Side-chain edits in a minibinder against bacterial molybdopterin adenylyltransferase

The binder covered a surface of bacterial molybdopterin adenylyltransferase formed largely by a strand and a neighbouring helix, where leucines lay among acidic residues and arginines.

Target sequence: MINIKIGVVVASDRASAGLYADESGKAIEQVLSEYLLNPLEFVYRLLPDEQDLLEQTLIELSDRASCALIVTTGGTGPALRDVTPEATEAICSKMLPGFGELMRATSLKYVPTAILSRQSAGIRGSSLILNLPGKPKSIRECLEAVFPAIPYCIDLIGGPFLEANTQNIQVFRPKK

Starting binder, 67 residues: DEELARRFEEALKGVKLEEAARVLAENFSEEEIERLREIQLRPNFRFSAPAQYGLLYYFRAQRKKAQ

Predicted structure:
């Protein structure tokens, strides 16, 4: 069984200032642990909503830590300091707009303000970088929507083989 | 590496965000700081928030100098 290294990046001015405990980063780790049979190795970062710091962190997790998957939470709305999608686009070689489209479509079933969300996904080297909303409740909803495509995406970019726990989530790999 | 990590956490304890990079540079060698960066990349390991910010802002400053 191959160990999977996963970056978890929490972009939050408030959490960085110690105003509340991070629940969304913990939710990411919990949901991914439910979805994957592989041993998981998380590399966690908490930082303020600053574009240059987000860019440097994503580069480090991809280029130095060799994370197969990097999941961010926070900084995806339209506010002045929401810069996570911009940071992601700046350091990725490819953007995958279908991830954001599906997450928004899923969230719009519940709340009309989901139209304001700017989640994205991109590729850097052999890493998939995925932006999630900041609210802990949204973490499971969004991951459930997009995770079925994640293992094959990581296959295509030369990452490790993700073994899904099919009792908890279905994934799709086209057969040859 | 445990002793280095302990010294680092103690040195940054209670240090204000704007001073963290300076405190790190004054109390640790460049080799020690690079080793701390590598320790932070270890899976399932987390420094305290002040310590994380010390490394983050130190390397931001180093990147700006390299421009």
């Amino acid at each position: 069984m191959i160990n999977i290294k996963i970056g978890v990046v929490v972009a939050s001015d408030r959490a960085s200032a110690g105003l509340y405990a991070d629940e969304s980063g913990k939710a990411i780790e919990q949901v991914l642990s439910e979805y994957l049979l592989n041993p998981l190795e998380f590399v966690y970062r908490l930082l303020p909503d600053e574009q240059d710091l987000l860019e440097q962190t994503l580069i480090e997790l991809s280029d130095r830590a060799s994370c197969a998957l990097i999941v961010t939470t926070g900084g995806t709305g339209p506010a002045l300091r929401d810069v996570t999608p911009e940071a992601t686009e700046a350091i990725c070689s490819k953007m995958l707009p279908g991830f954001g489209e599906l997450m928004r479509a899923t969230s719009l079933k519940y709340v009309p303000t989901a139209i304001l969300s700017r989640q994205s996904a991109g590729i850097r080297g052999s890493s998939l970088i995925l932006n999630l909303p900041g609210k802990p409740k949204s973490i499971r909803e969004c991951l459930e929507a997009v995770f079925p495509a994640i293992p094959y995406c990581i296959d295509l970019i030369g990452g490790p083989f993700l073994e899904a726990n099919t009792q908890n989530i279905q994934v799709f790999r086209p057969k040859k | 590496d445990e002793e280095l990590a302990r010294r680092f956490e103690e040195a940054l304890k209670g240090v204000k965000l704007e001073e963290a990079a300076r405190v790190l540079a004054e109390n640790f060698s460049e080799e020690e700081i690079e080793r701390l960066r590598e320790i932070q990349l270890r899976p399932n390991f987390r420094f305290s928030a002040p310590a994380q910010y010390g490394l983050l802002y130190y390397f931001r400053a180093q990147r700006k100098k390299a421009q």

All structures and outcomes were computed, not measured. Each mutant was made from, and compared with, the best design so far, called the reference. Target residues are marked as such; all others belong to the binder.

1. Arginine was put in place of Gln52, which hydrogen-bonded from helix 4 to the backbone of target Leu46. The change seemed to hurt predicted binding greatly. No reliable pose emerged; a longer, positive side chain may have been unwelcome beside target Arg45.

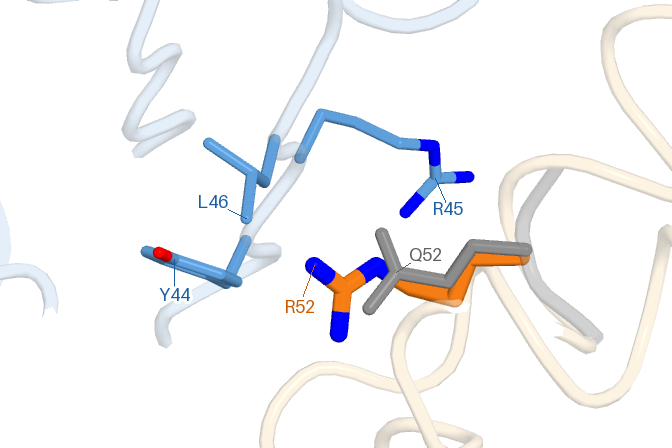
Arginine (orange) in place of Gln52 (gray), laid onto the earlier design's pose, with target Tyr44, Arg45 and Leu46 in blue. Dashes in these pictures mark polar contacts in a single prediction; the discussion ignores those that don't recur across predictions.

2. Tyrosine stood in place of Arg60, a helix 4 residue that formed salt bridges with target Glu50 and Asp52 and lay against target Leu53. This left modelled binding about unchanged. The ring rested on target Asp52 and Gln56, and Asn44 lost its bonds to target Phe42. New packing, including that of Tyr53 against target Leu47 and Leu53, perhaps offset the losses.

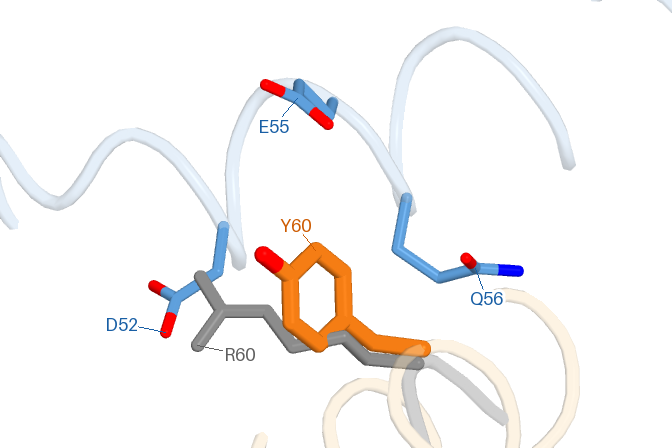
Tyrosine in place of Arg60, with the old binder laid onto the new pose beside target Asp52, Glu55 and Gln56.

3. This mutant had arginine in place of Gln40, in helix 3, which touched target Arg45 and shared a backbone hydrogen bond with it. The computed verdict was a severely impaired binder. The complex could not be modelled with confidence, possibly because the edit crowded two positive side chains together.

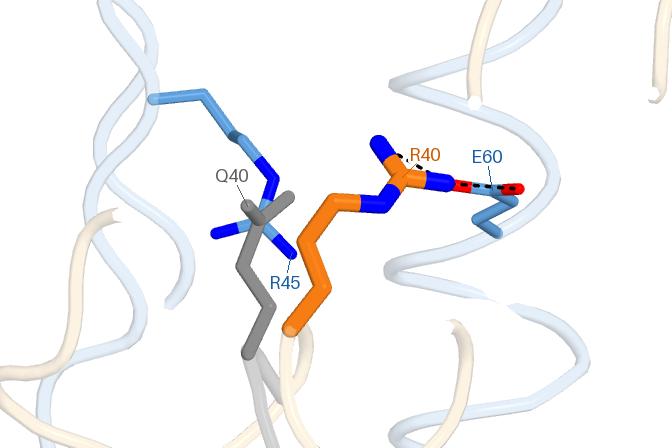
Arginine in place of Gln40, with target Arg45 and Glu60.

4. Aspartate was put in place of Leu41, in helix 3, which only grazed target Val43, Arg45, Glu60, Arg64 and Ala65. The mutant was predicted to bind about as well. Asp41 formed salt bridges with target Arg45 and Arg64 while Glu38 lost its bridge to the latter, suggesting an exchange with little net gain.

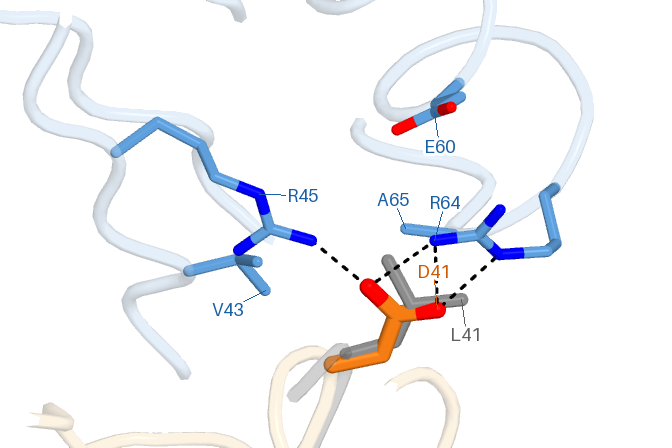
Aspartate in place of Leu41, with target Val43, Arg45, Glu60, Arg64 and Ala65.

5. Leucine stood in place of Asn44, a loop residue hydrogen-bonded to the backbone of target Phe42 through both its main chain and its side chain. Expected affinity fell sharply. No dependable pose was found; leucine lacks the amide that probably helped fasten the loop to the target strand.

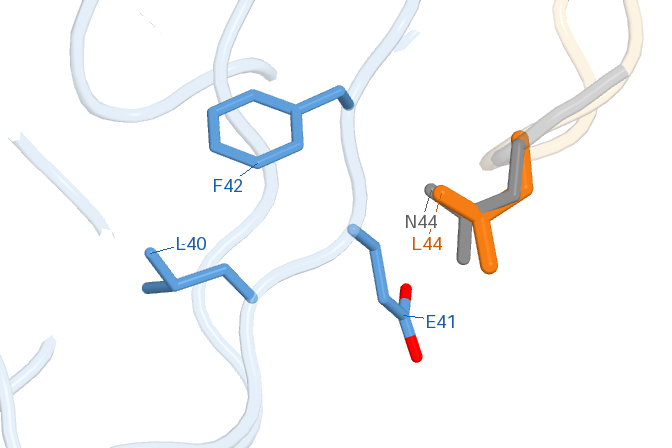
Leucine in place of Asn44, with target Leu40, Glu41 and Phe42.

6. Tyrosine was put in place of Glu38, which formed a salt bridge from helix 3 to target Arg64. The change seemed to do little to predicted binding. Tyr38 made no lasting contact with the target, so the bridge appeared dispensable.

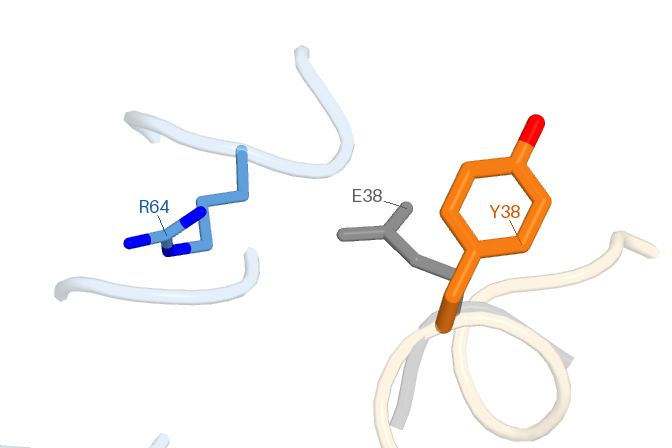
Tyrosine in place of Glu38, with target Arg64.

7. This mutant had glutamate in place of Arg63, in helix 4, which paired with target Asp52 and hydrogen-bonded to target Gln56. The edit weakened modelled binding. The pose was uncertain, but the reversed charge plausibly turned attraction to target Asp52 into repulsion.

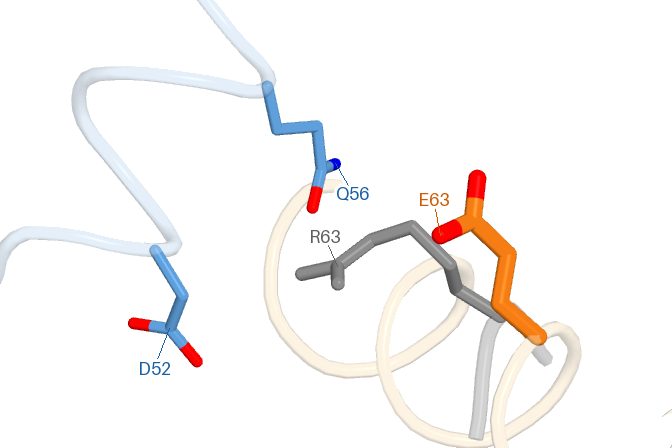
Glutamate in place of Arg63, with target Asp52 and Gln56.

8. Glutamate stood in place of Leu56, a helix 4 residue resting against target Leu53. The computed verdict was an improved binder, which became the reference. Glu56 formed a salt bridge with target Arg45 and lay along target Leu47 and Leu53, while Arg46 gained a bridge to target Asp22. Glutamate probably suited this mixed patch because its methylenes preserved packing while its carboxylate reached the arginine.

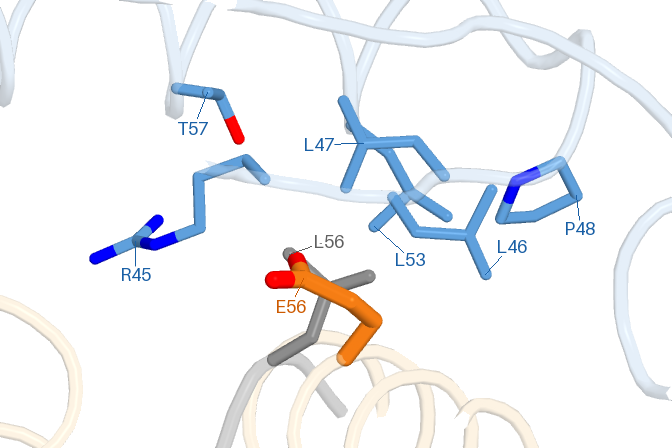
Glutamate in place of Leu56, with target residues including Arg45, Leu47 and Leu53.

9. Serine was put in place of Gln40, which now simply leaned on target Arg45. The mutant was predicted to bind much as before and was not kept. Ser40 made backbone and side-chain hydrogen bonds with that arginine, but losses elsewhere, including the bridge from Arg46 to target Asp22, may have cancelled the gain.

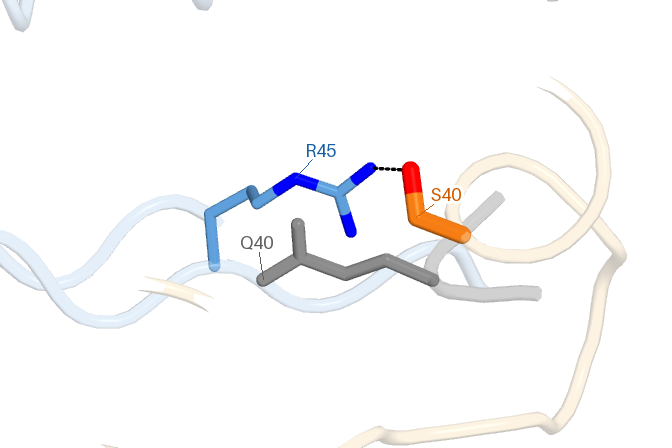
Serine in place of Gln40, with target Arg45.

10. Lysine stood in place of Leu17, a helix 2 residue without stable target contacts. Expected affinity fell. Lys17 also made no stable contact, while Arg46 lost its bridge to target Asp22 and Gln52 lost packing against target Tyr44 and Leu46. Contacts at the edited position did not explain the result.

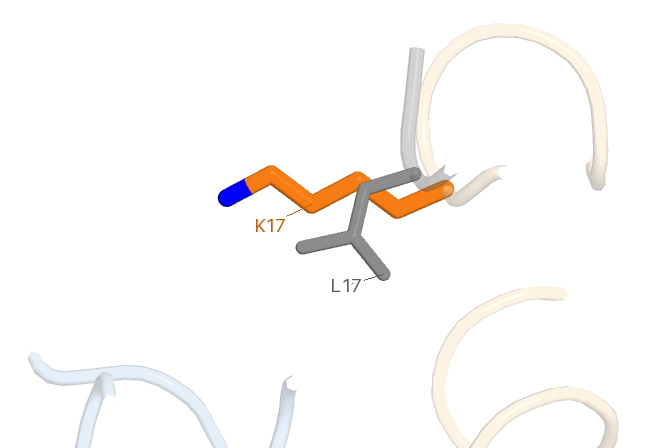
Lysine in place of Leu17, with no target residue near enough to draw.

11. This mutant had phenylalanine in place of Tyr53, in helix 4, which hydrogen-bonded to the backbone of target Ser12 and touched target Ser16, Leu46, Leu47 and Pro48. The change seemed to hurt predicted binding. The ring kept most of its packing but lost target Leu47 and the hydrogen bond, suggesting that the hydroxyl helped seat it.

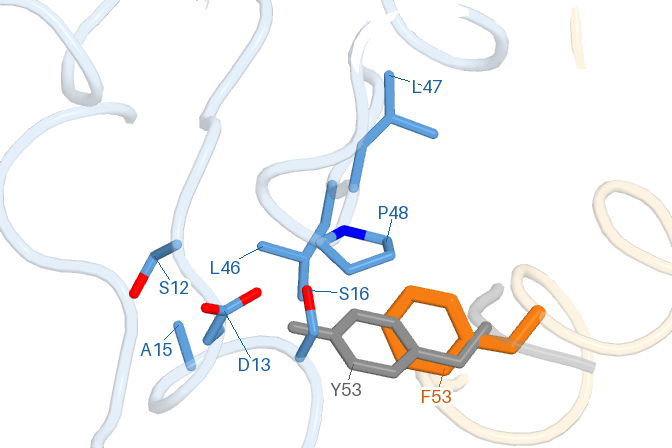
Phenylalanine in place of Tyr53, with target residues including Ser12, Ser16, Leu46, Leu47 and Pro48.

12. Glycine was put in place of Pro43, a loop residue lying against target Glu41. The edit strengthened modelled binding and joined Glu56 in the reference. Gly43 only brushed target Phe42 and Val43, but Leu41 gained a backbone hydrogen bond to target Lys5, Leu17 reached target Ala17, and Glu34 replaced Glu38 in pairing with target Arg64. A more flexible loop presumably let neighbouring residues settle better.

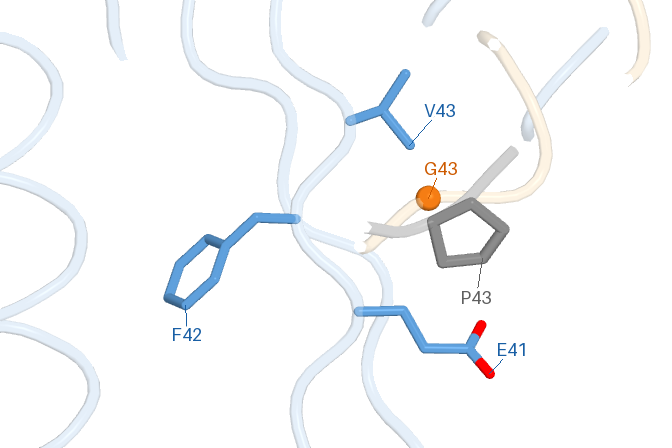
Glycine in place of Pro43, with target Glu41, Phe42 and Val43.

13. Lysine again stood in place of Leu17, which now touched target Ala17. The computed verdict was a roughly equivalent binder, and the reference stayed. Lys17 merely skimmed target Ser16. The edit's cost apparently depended on the background, for reasons the contacts did not reveal.

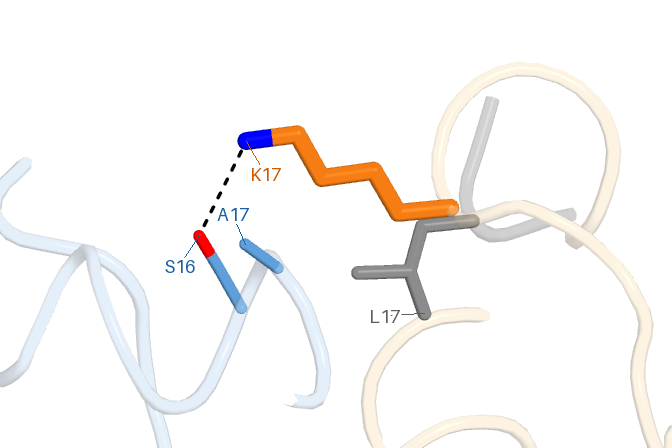
Lysine in place of Leu17, with target Ser16 and Ala17.

14. Tryptophan was put in place of Arg63, which in this reference rested on target Gln56. The mutant was predicted to bind far worse. Trp63 lay against target Asp52, and Gln52 shifted from target Tyr44 to target Arg45. Together with the glutamate mutant, this suggested a preference for a flexible, positive side chain near target Asp52, even without a steady salt bridge.

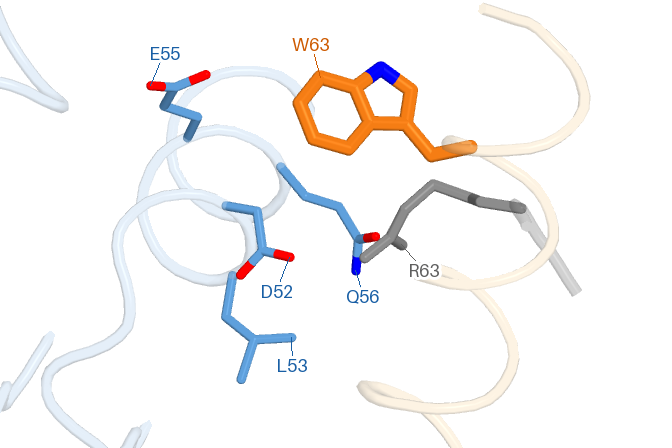
Tryptophan in place of Arg63, with target Asp52, Leu53, Glu55 and Gln56.

15. This mutant had tyrosine in place of Arg42, a loop residue in marginal contact with target Lys5 and Glu41. Expected affinity dropped. Tyr42 packed against target Arg64 and hydrogen-bonded to its backbone, but Glu34 lost its bridge to that residue, and Asn44 lost bonds to the backbone of target Leu40 and Phe42. The new contact may have drawn the loop off the strand.

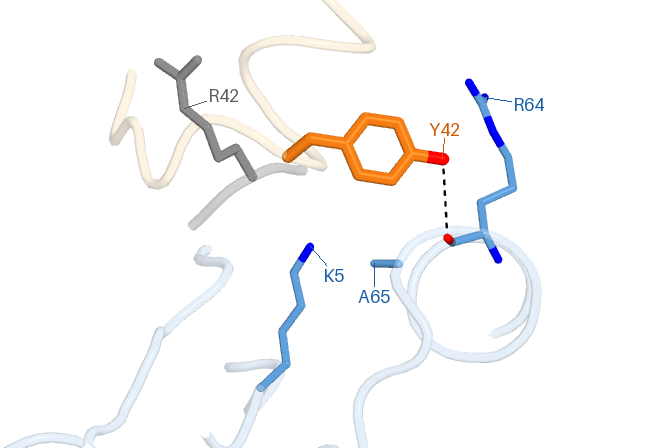
Tyrosine in place of Arg42, with target Lys5, Arg64 and Ala65.

16. Alanine stood in place of Leu41, which now lay against target Arg64 and Ala65 and bonded through its backbone to target Lys5. The change seemed to hurt predicted binding severely. Ala41 scarcely reached target Glu41, and Gln40 lost its packing against target Arg45. Since aspartate had been tolerated in the starting design, the position probably needed enough reach to engage the target helix, by packing or by charge.

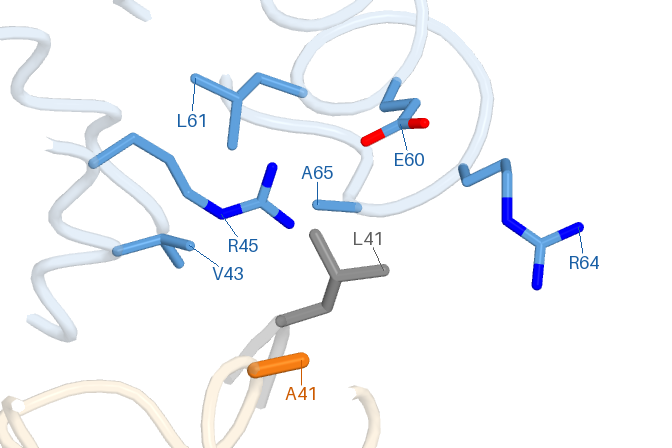
Alanine in place of Leu41, with target residues including Arg45, Arg64 and Ala65.

17. Serine was again put in place of Gln40, which still leaned on target Arg45, this time with Gly43 present. The edit strengthened modelled binding and was kept. Ser40 made backbone and side-chain hydrogen bonds with target Arg45, Gln52 packed against the same residue, and Arg37 against target Arg64. Serine had made the same bonds earlier without a net gain, so the more flexible loop may have accommodated them better.

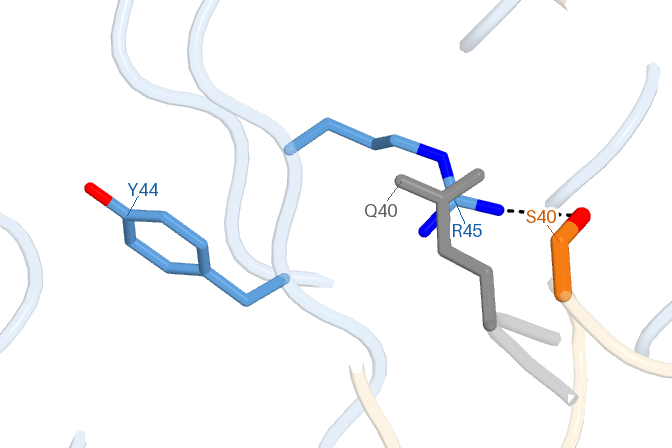
Serine in place of Gln40, with target Tyr44 and Arg45.

The best design carried serine in place of Gln40, glycine in place of Pro43 and glutamate in place of Leu56. Its interface was modelled with confidence, and it was predicted to bind far better than the starting binder.

Final binder: DEELARRFEEALKGVKLEEAARVLAENFSEEEIERLREISLRGNFRFSAPAQYGLEYYFRAQRKKAQ

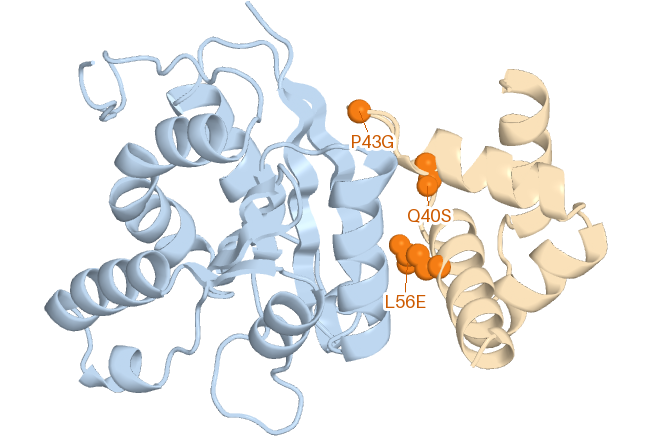
The final complex, with the target pale blue, the binder pale orange and the side chains that differ from the start as orange spheres.

Overall, the predictions favored a binder that met target Arg45 with glutamate at position 56 and, once glycine occupied position 43, serine at position 40. Along the target strand they favored hydrogen-bonding Asn44, glutamine over arginine at position 52, and a side chain larger than alanine at position 41. Tyrosine, with its hydroxyl, was preferred at position 53, as was arginine at position 63 near target Asp52 and Gln56. Arg37, Arg46 and Arg60 supplied salt bridges, although the first two were never edited and the last could give way to tyrosine. The predictions disfavored arginine at positions 40 and 52 beside target Arg45, glutamate or tryptophan at position 63, and loop edits that compromised the hydrogen bonds from Asn44 to the target backbone.